# Reading a nanobody interface, one mutation at a time

The starting design is a 118-residue nanobody (VHH) that sits against a mostly helical surface of its target, a SEC-C domain-containing protein from Pseudonocardiaceae. Every structure and binding outcome described here is computed, not measured.

Target sequence: MTLSVFWPPAEHAKLVARWPHLVAEVGATWDEHRQLVERHCALVTRAGHGVNQTPGNVADFEAFLRDNGVRKPSAEDLLAYPDLRTGPAMIPWPPARGATCWCGSGRKYKQCCRPHGLGSLD

Starting design: EVQLVESGGGLVQPGGSLTLSCAASGMTFSSFHMAWYRQAPGKKRELVAAIFSEGIPLYMDSVKGRFTISRDNAKNSVYLQMNSLRAEDTAVYYCARAKVYGIGARSWGQGTLVTVSS

Predicted structure:
Amino acid sequence: MTLSVFWPPAEHAKLVARWPHLVAEVGATWDEHRQLVERHCALVTRAGHGVNQTPGNVADFEAFLRDNGVRKPSAEDLLAYPDLRTGPAMIPWPPARGATCWCGSGRKYKQCCRPHGLGSLD
Amino acid sequence: EVQLVESGGGLVQPGGSLTLSCAASGMTFSSFHMAWYRQAPGKKRELVAAIFSEGIPLYMDSVKGRFTISRDNAKNSVYLQMNSLRAEDTAVYYCARAKVYGIGARSWGQGTLVTVSS
């Protein structure tokens, strides 16, 4: 099982506003971000490994950075951050096709994120 | 600041084997997903295999069962063991540091040439 962080819309907006240089990693818009996350999870699944998701939180990420003496976060910090989330929400991925999408849009997964990952890798 | 140096390419007969190596510096190697790409003459660079920071490998269908990707975090190195080589595997092979999400390349090495020819 692999734990993948996604940033909910408000948290993604805070993240890129605070650290614009992270746009290359997490996407400039939340729409780009959700597509990146979905594709990543689909690739891990294609590799034969299970995926759980956990929502990122900017306040928690700032605390993580302070505890590690980091002033300007990098790709390395984004990769390490989930490891400090003891007891996080662990959301099994993928949702059923007709279930509500993981991204929080309120739309069915098959009509929302699935076409960007599982539906596009075939 | 990041350097990726591939080695181990060469000329080999069909059915033969080669091991490619990639030495990384200027990065916290263990934190990154790594990948091998290849580019045949006149073609676009394509993914061959990736290895996630957790050590989970991913293979494209064309190489699954023939190639093995591995990493040695103590040596800051990633390897590609290529067995049962075919003429279609002829390409320049590139080591890549992947992005946080997905396996798209963030930075590249100079490449190492593999030629499979009878």

Numbering is sequential along each chain and follows no antibody scheme. All three binding loops (CDRs) meet the target. In CDR1, Thr28 and Phe32 lie against the target helix carrying Glu76. In CDR2, Phe52, Ile56 and Leu58 cover the target stretch from His40 to His49. In CDR3, Val100 through Ile103 reach target residues including Glu25, Val37 and His40, while Arg106 forms a salt bridge with that glutamate.

Each mutation is made in the binder, on the best design so far, called the incumbent, and is judged against it.

## Mutant 1

In your opinion, does changing tyrosine 101 to asparagine push affinity up or down?

Prediction: Down. Tyr101 hydrogen-bonds to the backbone of target Val5 and nestles among target Val26, His33, Leu36, Val37 and His40. Small, polar asparagine probably cannot fill this largely hydrophobic pocket, though the mutant cannot be placed reliably enough to tell. Tyrosine stays.

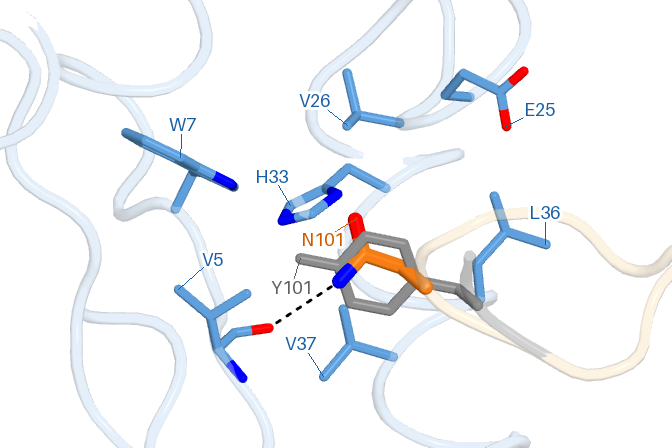
Tyrosine 101 (old side chain, gray) to asparagine (new, orange), with target residues including Val5, Val26 and Leu36 in blue. Each close-up shows one of several predicted models, with close polar atoms joined by dashes; a bond that most other predictions lack is treated as absent in the text.

## Mutant 2

Does changing leucine 58 to isoleucine strengthen or weaken the complex?

Prediction: It does neither. Leu58 in CDR2 touches target Leu43, Arg46 and Ala47, whereas isoleucine, which branches nearer the backbone, reaches only Ala47. The lost contacts apparently contribute little, and the incumbent stands.

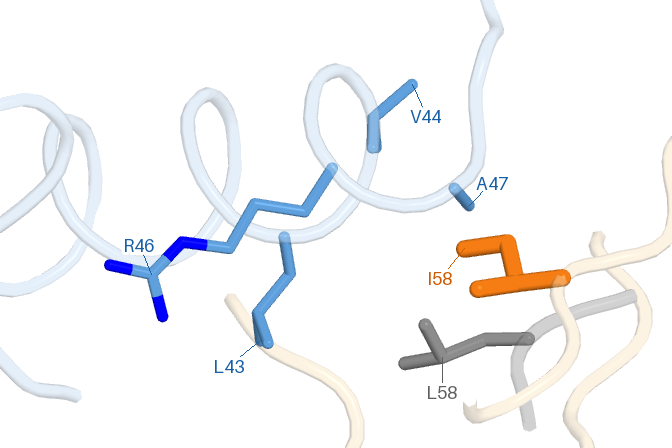
Leucine 58 to isoleucine, beside target Leu43, Val44, Arg46 and Ala47.

## Mutant 3

Can you say whether changing serine 31 to leucine raises binding?

Prediction: It does. Ser31 in CDR1 only grazes target Glu76 and Leu79, while leucine rests against both and reaches Ala80. Covering this helix with a larger nonpolar side chain plausibly explains the gain. Meanwhile, binder Phe52 trades target His40 for Leu43, and binder Thr28 loses its packing against Glu76. Leu31 is carried forward.

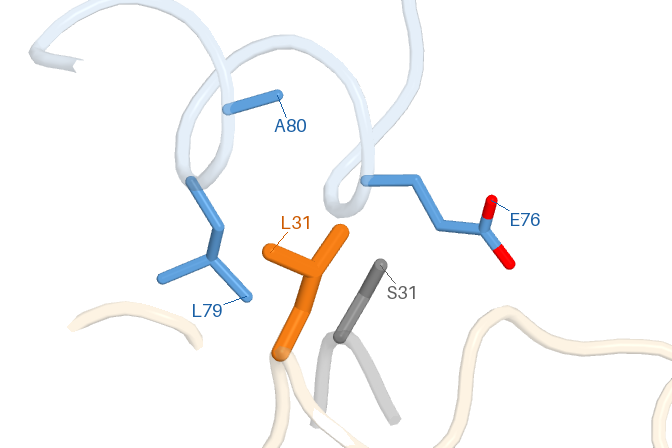
Serine 31 to leucine, with target Glu76, Leu79 and Ala80.

## Mutant 4

Which way do you think changing glycine 102 to serine moves affinity?

Prediction: Down. The backbone of Gly102 in CDR3 hydrogen-bonds to target His40. Serine hardly meets that histidine, and binder Tyr101 loses contact with it too, suggesting that a side chain here disturbs a close fit. A new hydrogen bond from the binder's own His33 to His40 does not compensate, so glycine remains.

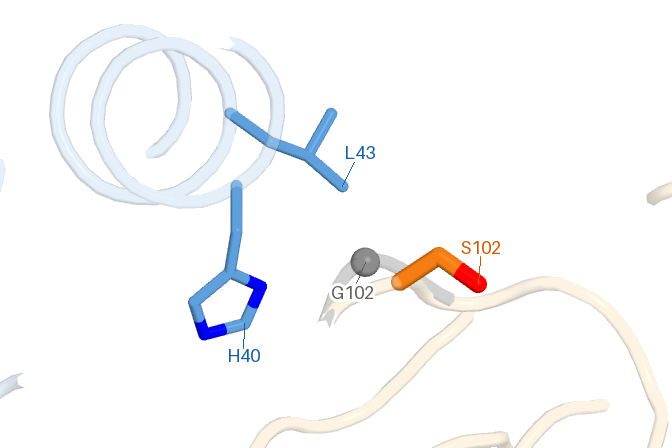
Glycine 102 to serine, near target His40 and Leu43.

## Mutant 5

Is the complex stronger or weaker after changing methionine 27 to phenylalanine?

Prediction: Stronger. Either side chain at this CDR1 position merely brushes target Glu76, so the contacts do not explain the gain. The rigid ring may help support the loop. Phe27 joins the incumbent.

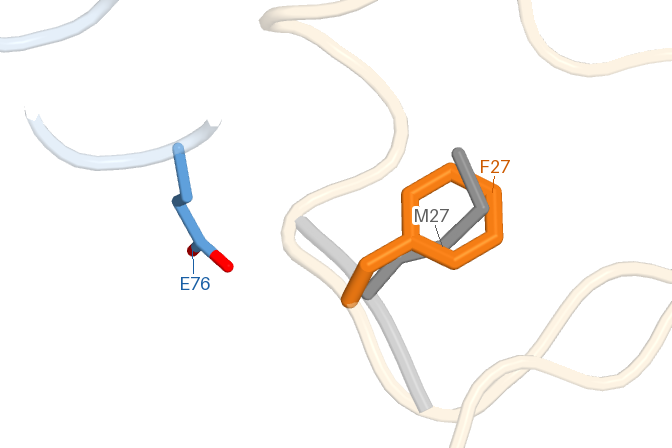
Methionine 27 to phenylalanine, with target Glu76.

## Mutant 6

Does changing phenylalanine 32 to isoleucine raise binding?

Prediction: It doesn't; it lowers it. The Phe32 ring spans target Ala75, Glu76 and Leu79, while isoleucine keeps only Glu76. The binder also loses the Thr28 hydrogen bond to target Glu76, the Leu31 contact with target Leu79 and the Phe52 contact with target Leu43. The broad ring seems to help seat CDR1 on the helix, and it is retained.

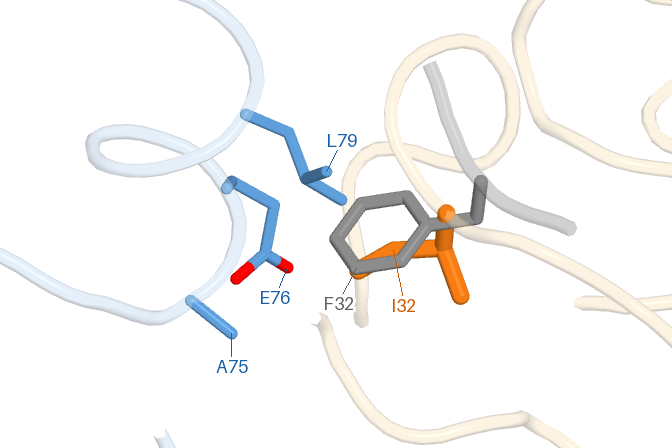
Phenylalanine 32 to isoleucine, beside target Ala75, Glu76 and Leu79.

## Mutant 7

Would you expect changing tyrosine 101 to isoleucine to push affinity up or down?

Prediction: Far down. Tyrosine fills its pocket and both touches and hydrogen-bonds to target Val5. The mutant has no dependable modelled position, so its contacts are unknown. Isoleucine is hydrophobic, but presumably too short and branched to replace a flat ring. The incumbent is unchanged.

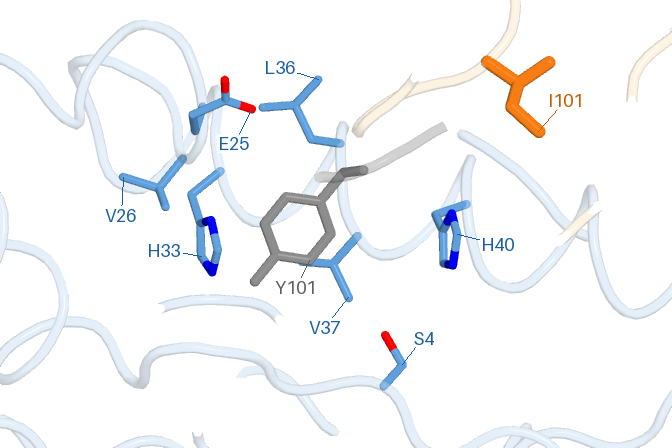
Tyrosine 101 to isoleucine, laid onto the earlier design's pose, with target residues including Val26, His33, Leu36 and His40.

## Mutant 8

Does changing tyrosine 101 to phenylalanine strengthen or weaken the complex?

Prediction: It weakens it. The ring still lies among target Val26, His33, Leu36, Val37 and His40, but without the hydroxyl, the hydrogen bond and packing with Val5 disappear. That polar tip therefore appears valuable in its own right. Tyrosine is kept.

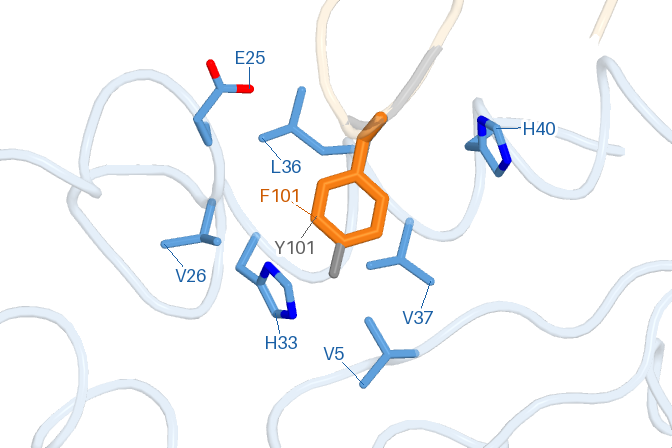
Tyrosine 101 to phenylalanine, among target residues including Val5, Val26, His33 and Val37.

## Mutant 9

Can you say whether changing tyrosine 101 to leucine raises binding?

Prediction: It doesn't; it lowers it sharply. Leucine retains target Leu36, Val37 and His40 but misses Val5, Val26 and His33. Binder Arg106 also lets go of target Ala24. Since phenylalanine costs less, the ring seems to matter as well as the hydroxyl. The incumbent holds.

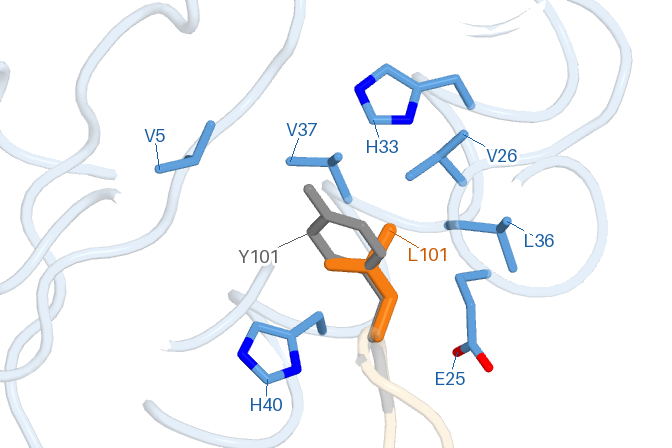
Tyrosine 101 to leucine, with target residues including Val5, Leu36, Val37 and His40.

## Mutant 10

In your view, does changing proline 57 to isoleucine move affinity up or down?

Prediction: Neither direction, it seems. Both residues only skim target Ala47, so this CDR2 position probably offers little surface to bury. Binder Phe52 loses contact with target Leu43 at no evident cost. Proline stays.

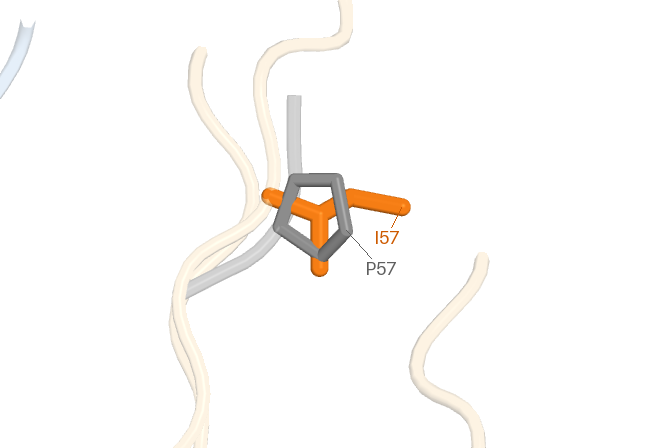
Proline 57 to isoleucine, with no target residue close enough to be drawn.

## Mutant 11

Does changing glycine 102 to alanine make the complex stronger or weaker?

Prediction: Much weaker. As with serine, the backbone hydrogen bond to target His40 goes, along with the contact between binder Tyr101 and that histidine. Even a methyl group appears to be too much here, although size alone cannot explain why alanine fares worse than serine. Glycine is retained.

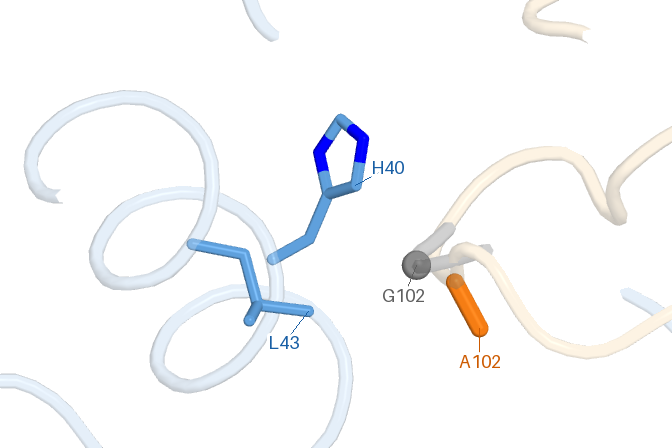
Glycine 102 to alanine, beside target His40 and Leu43.

## Mutant 12

Does changing arginine 106 to tyrosine raise binding?

Prediction: It doesn't; binding is about flat. Arg106 in CDR3 forms a salt bridge with target Glu25, leans on target Ala24 and hydrogen-bonds to its backbone. Tyrosine instead lies against Glu25 and hydrogen-bonds to it. The exchange looks roughly even, suggesting that the positive charge is dispensable. The mutation is not adopted.

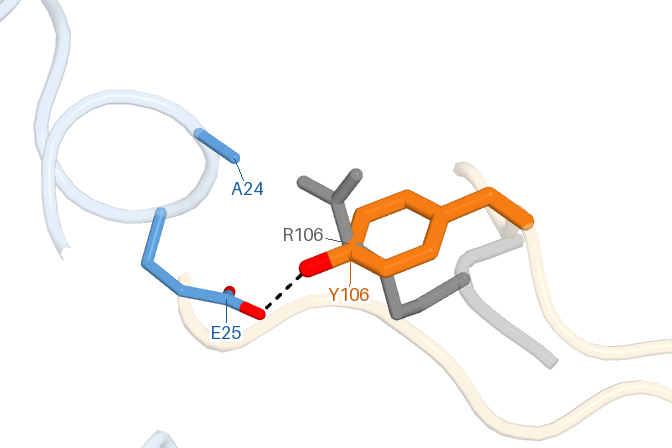
Arginine 106 to tyrosine, with target Ala24 and Glu25.

## Mutant 13

With Phe27 and Leu31 now present, which way do you think changing tyrosine 101 to asparagine pushes affinity?

Prediction: Down, by a large margin. Once more, the mutant has no trustworthy placement on the target. The CDR1 gains apparently cannot make up for removing the ring from its pocket and the hydroxyl from target Val5. Tyr101 remains.

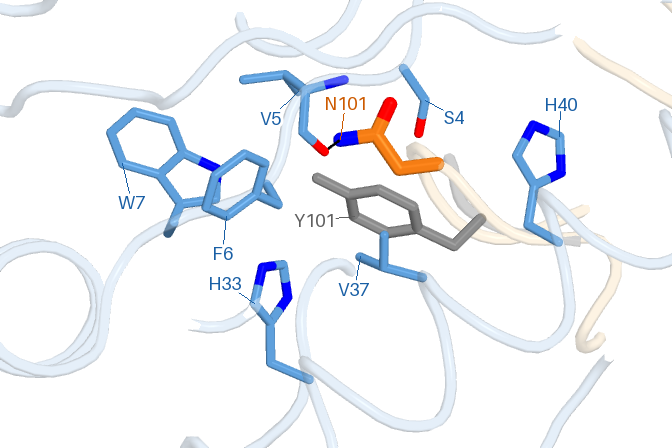
Tyrosine 101 to asparagine, with target residues including Val5, Trp7, His33 and His40.

## Mutant 14

Does changing arginine 106 to serine strengthen or weaken the complex?

Prediction: It strengthens it. Serine gives up arginine's contacts with target Ala24 and its salt bridge with Glu25, which it scarcely reaches. The contacts do not account for the gain. Perhaps ordering a large side chain and stripping away its water costs more than its bonds repay, which would also fit tyrosine's tie with arginine. Ser106 is carried forward.

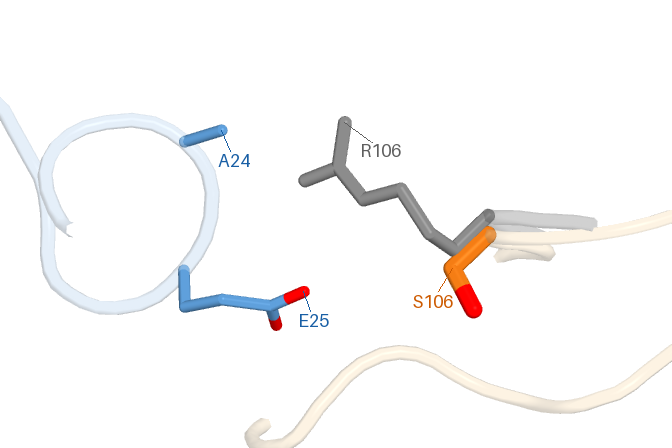
Arginine 106 to serine, near target Ala24 and Glu25.

## Mutant 15

Can you say whether changing alanine 98 to leucine raises binding?

Prediction: It does. Neither residue makes lasting contact with the target, so the effect is probably indirect, with the larger CDR3 side chain perhaps adjusting how the loops sit. Binder His33 and Phe52 both gain contact with target His40, while binder Glu54 loses a hydrogen bond to target Thr2. Leu98 joins the incumbent.

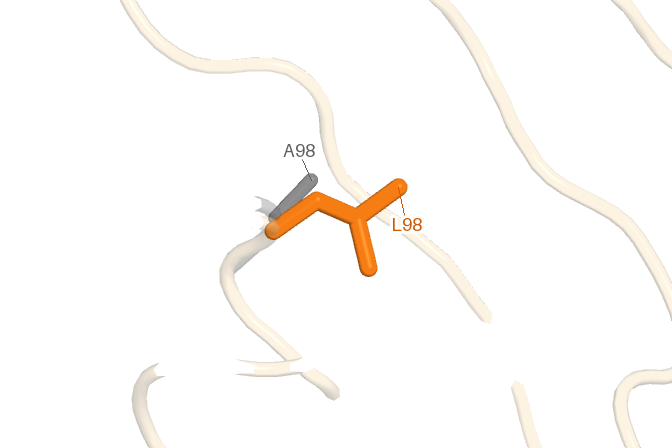
Alanine 98 to leucine, with no target residue near enough to be shown.

## Mutant 16

Would you expect changing leucine 31 to serine to send affinity up or down?

Prediction: Down. Leucine's hold on target Glu76, Leu79 and Ala80 shrinks to a glancing touch on Leu79, and binder His33 parts from target His40. New contacts from binder Leu58 and Met60 to target Leu121 do not offset this. The reversal agrees with mutant 3 that nonpolar bulk seems to suit this helix. Leu31 stays.

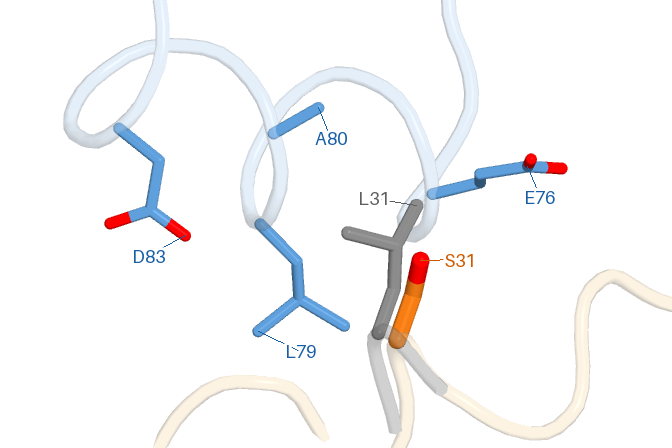
Leucine 31 to serine, beside target Glu76, Leu79, Ala80 and Asp83.

## Mutant 17

With Leu98 and Ser106 now in CDR3, does changing glycine 102 to serine strengthen or weaken the complex?

Prediction: It weakens it. The backbone hydrogen bond to target His40 is lost again. Binder His33 and Tyr101 also come away from that histidine, and binder Phe52 from target Leu43. The altered loop still appears to have no room for a side chain here, so glycine is kept.

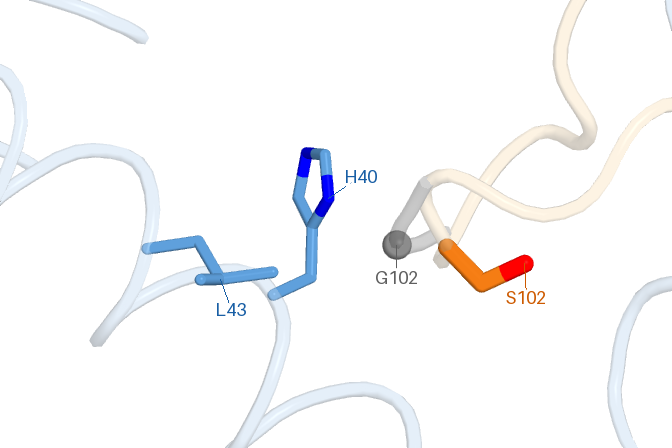
Glycine 102 to serine, with target His40 and Leu43.

## What this target wants from a binder

The best design in the series is mutant 15, predicted to bind far better than the start. It combines methionine 27 to phenylalanine, serine 31 to leucine, alanine 98 to leucine and arginine 106 to serine, and its interface is modelled with confidence.

Final design: EVQLVESGGGLVQPGGSLTLSCAASGFTFSLFHMAWYRQAPGKKRELVAAIFSEGIPLYMDSVKGRFTISRDNAKNSVYLQMNSLRAEDTAVYYCARLKVYGIGASSWGQGTLVTVSS

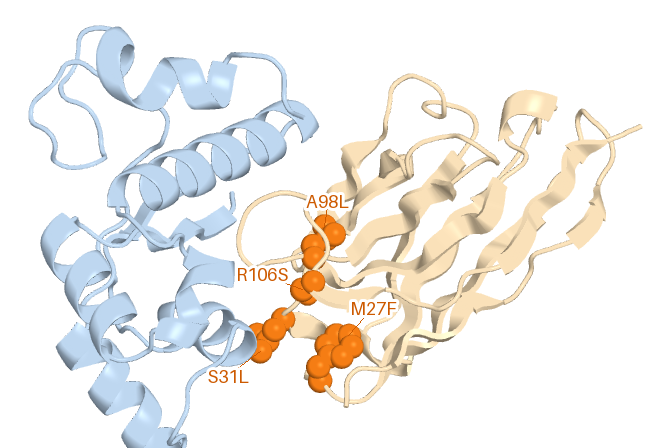
The whole final complex, with the target in pale blue, the binder in pale orange and the side chains that differ from the start as orange spheres.

Above all, the predictions favor tyrosine at binder position 101 and glycine at 102. The tyrosine sets its ring among target Val26, His33, Leu36, Val37 and His40 and hydrogen-bonds to the Val5 backbone, while the glycine's backbone bonds to His40. On either side, binder Val100 and Ile103 add contacts, though no mutant tests them.

In CDR1, the predictions favor large nonpolar side chains, Leu31 and Phe32, against the target helix from Ala75 to Ala80, with binder Thr28 hydrogen-bonding to Glu76. They also prefer Phe27, Leu98 and a small serine at 106, all with little or no target contact. CDR2 supplies hydrophobic cover around target Leu43 and Ala47, and tolerates isoleucine at 57 or 58 without benefit.

The changes to avoid, on these predictions, are removing the ring or hydroxyl of Tyr101, adding even a small side chain at Gly102, and shrinking Leu31 or Phe32.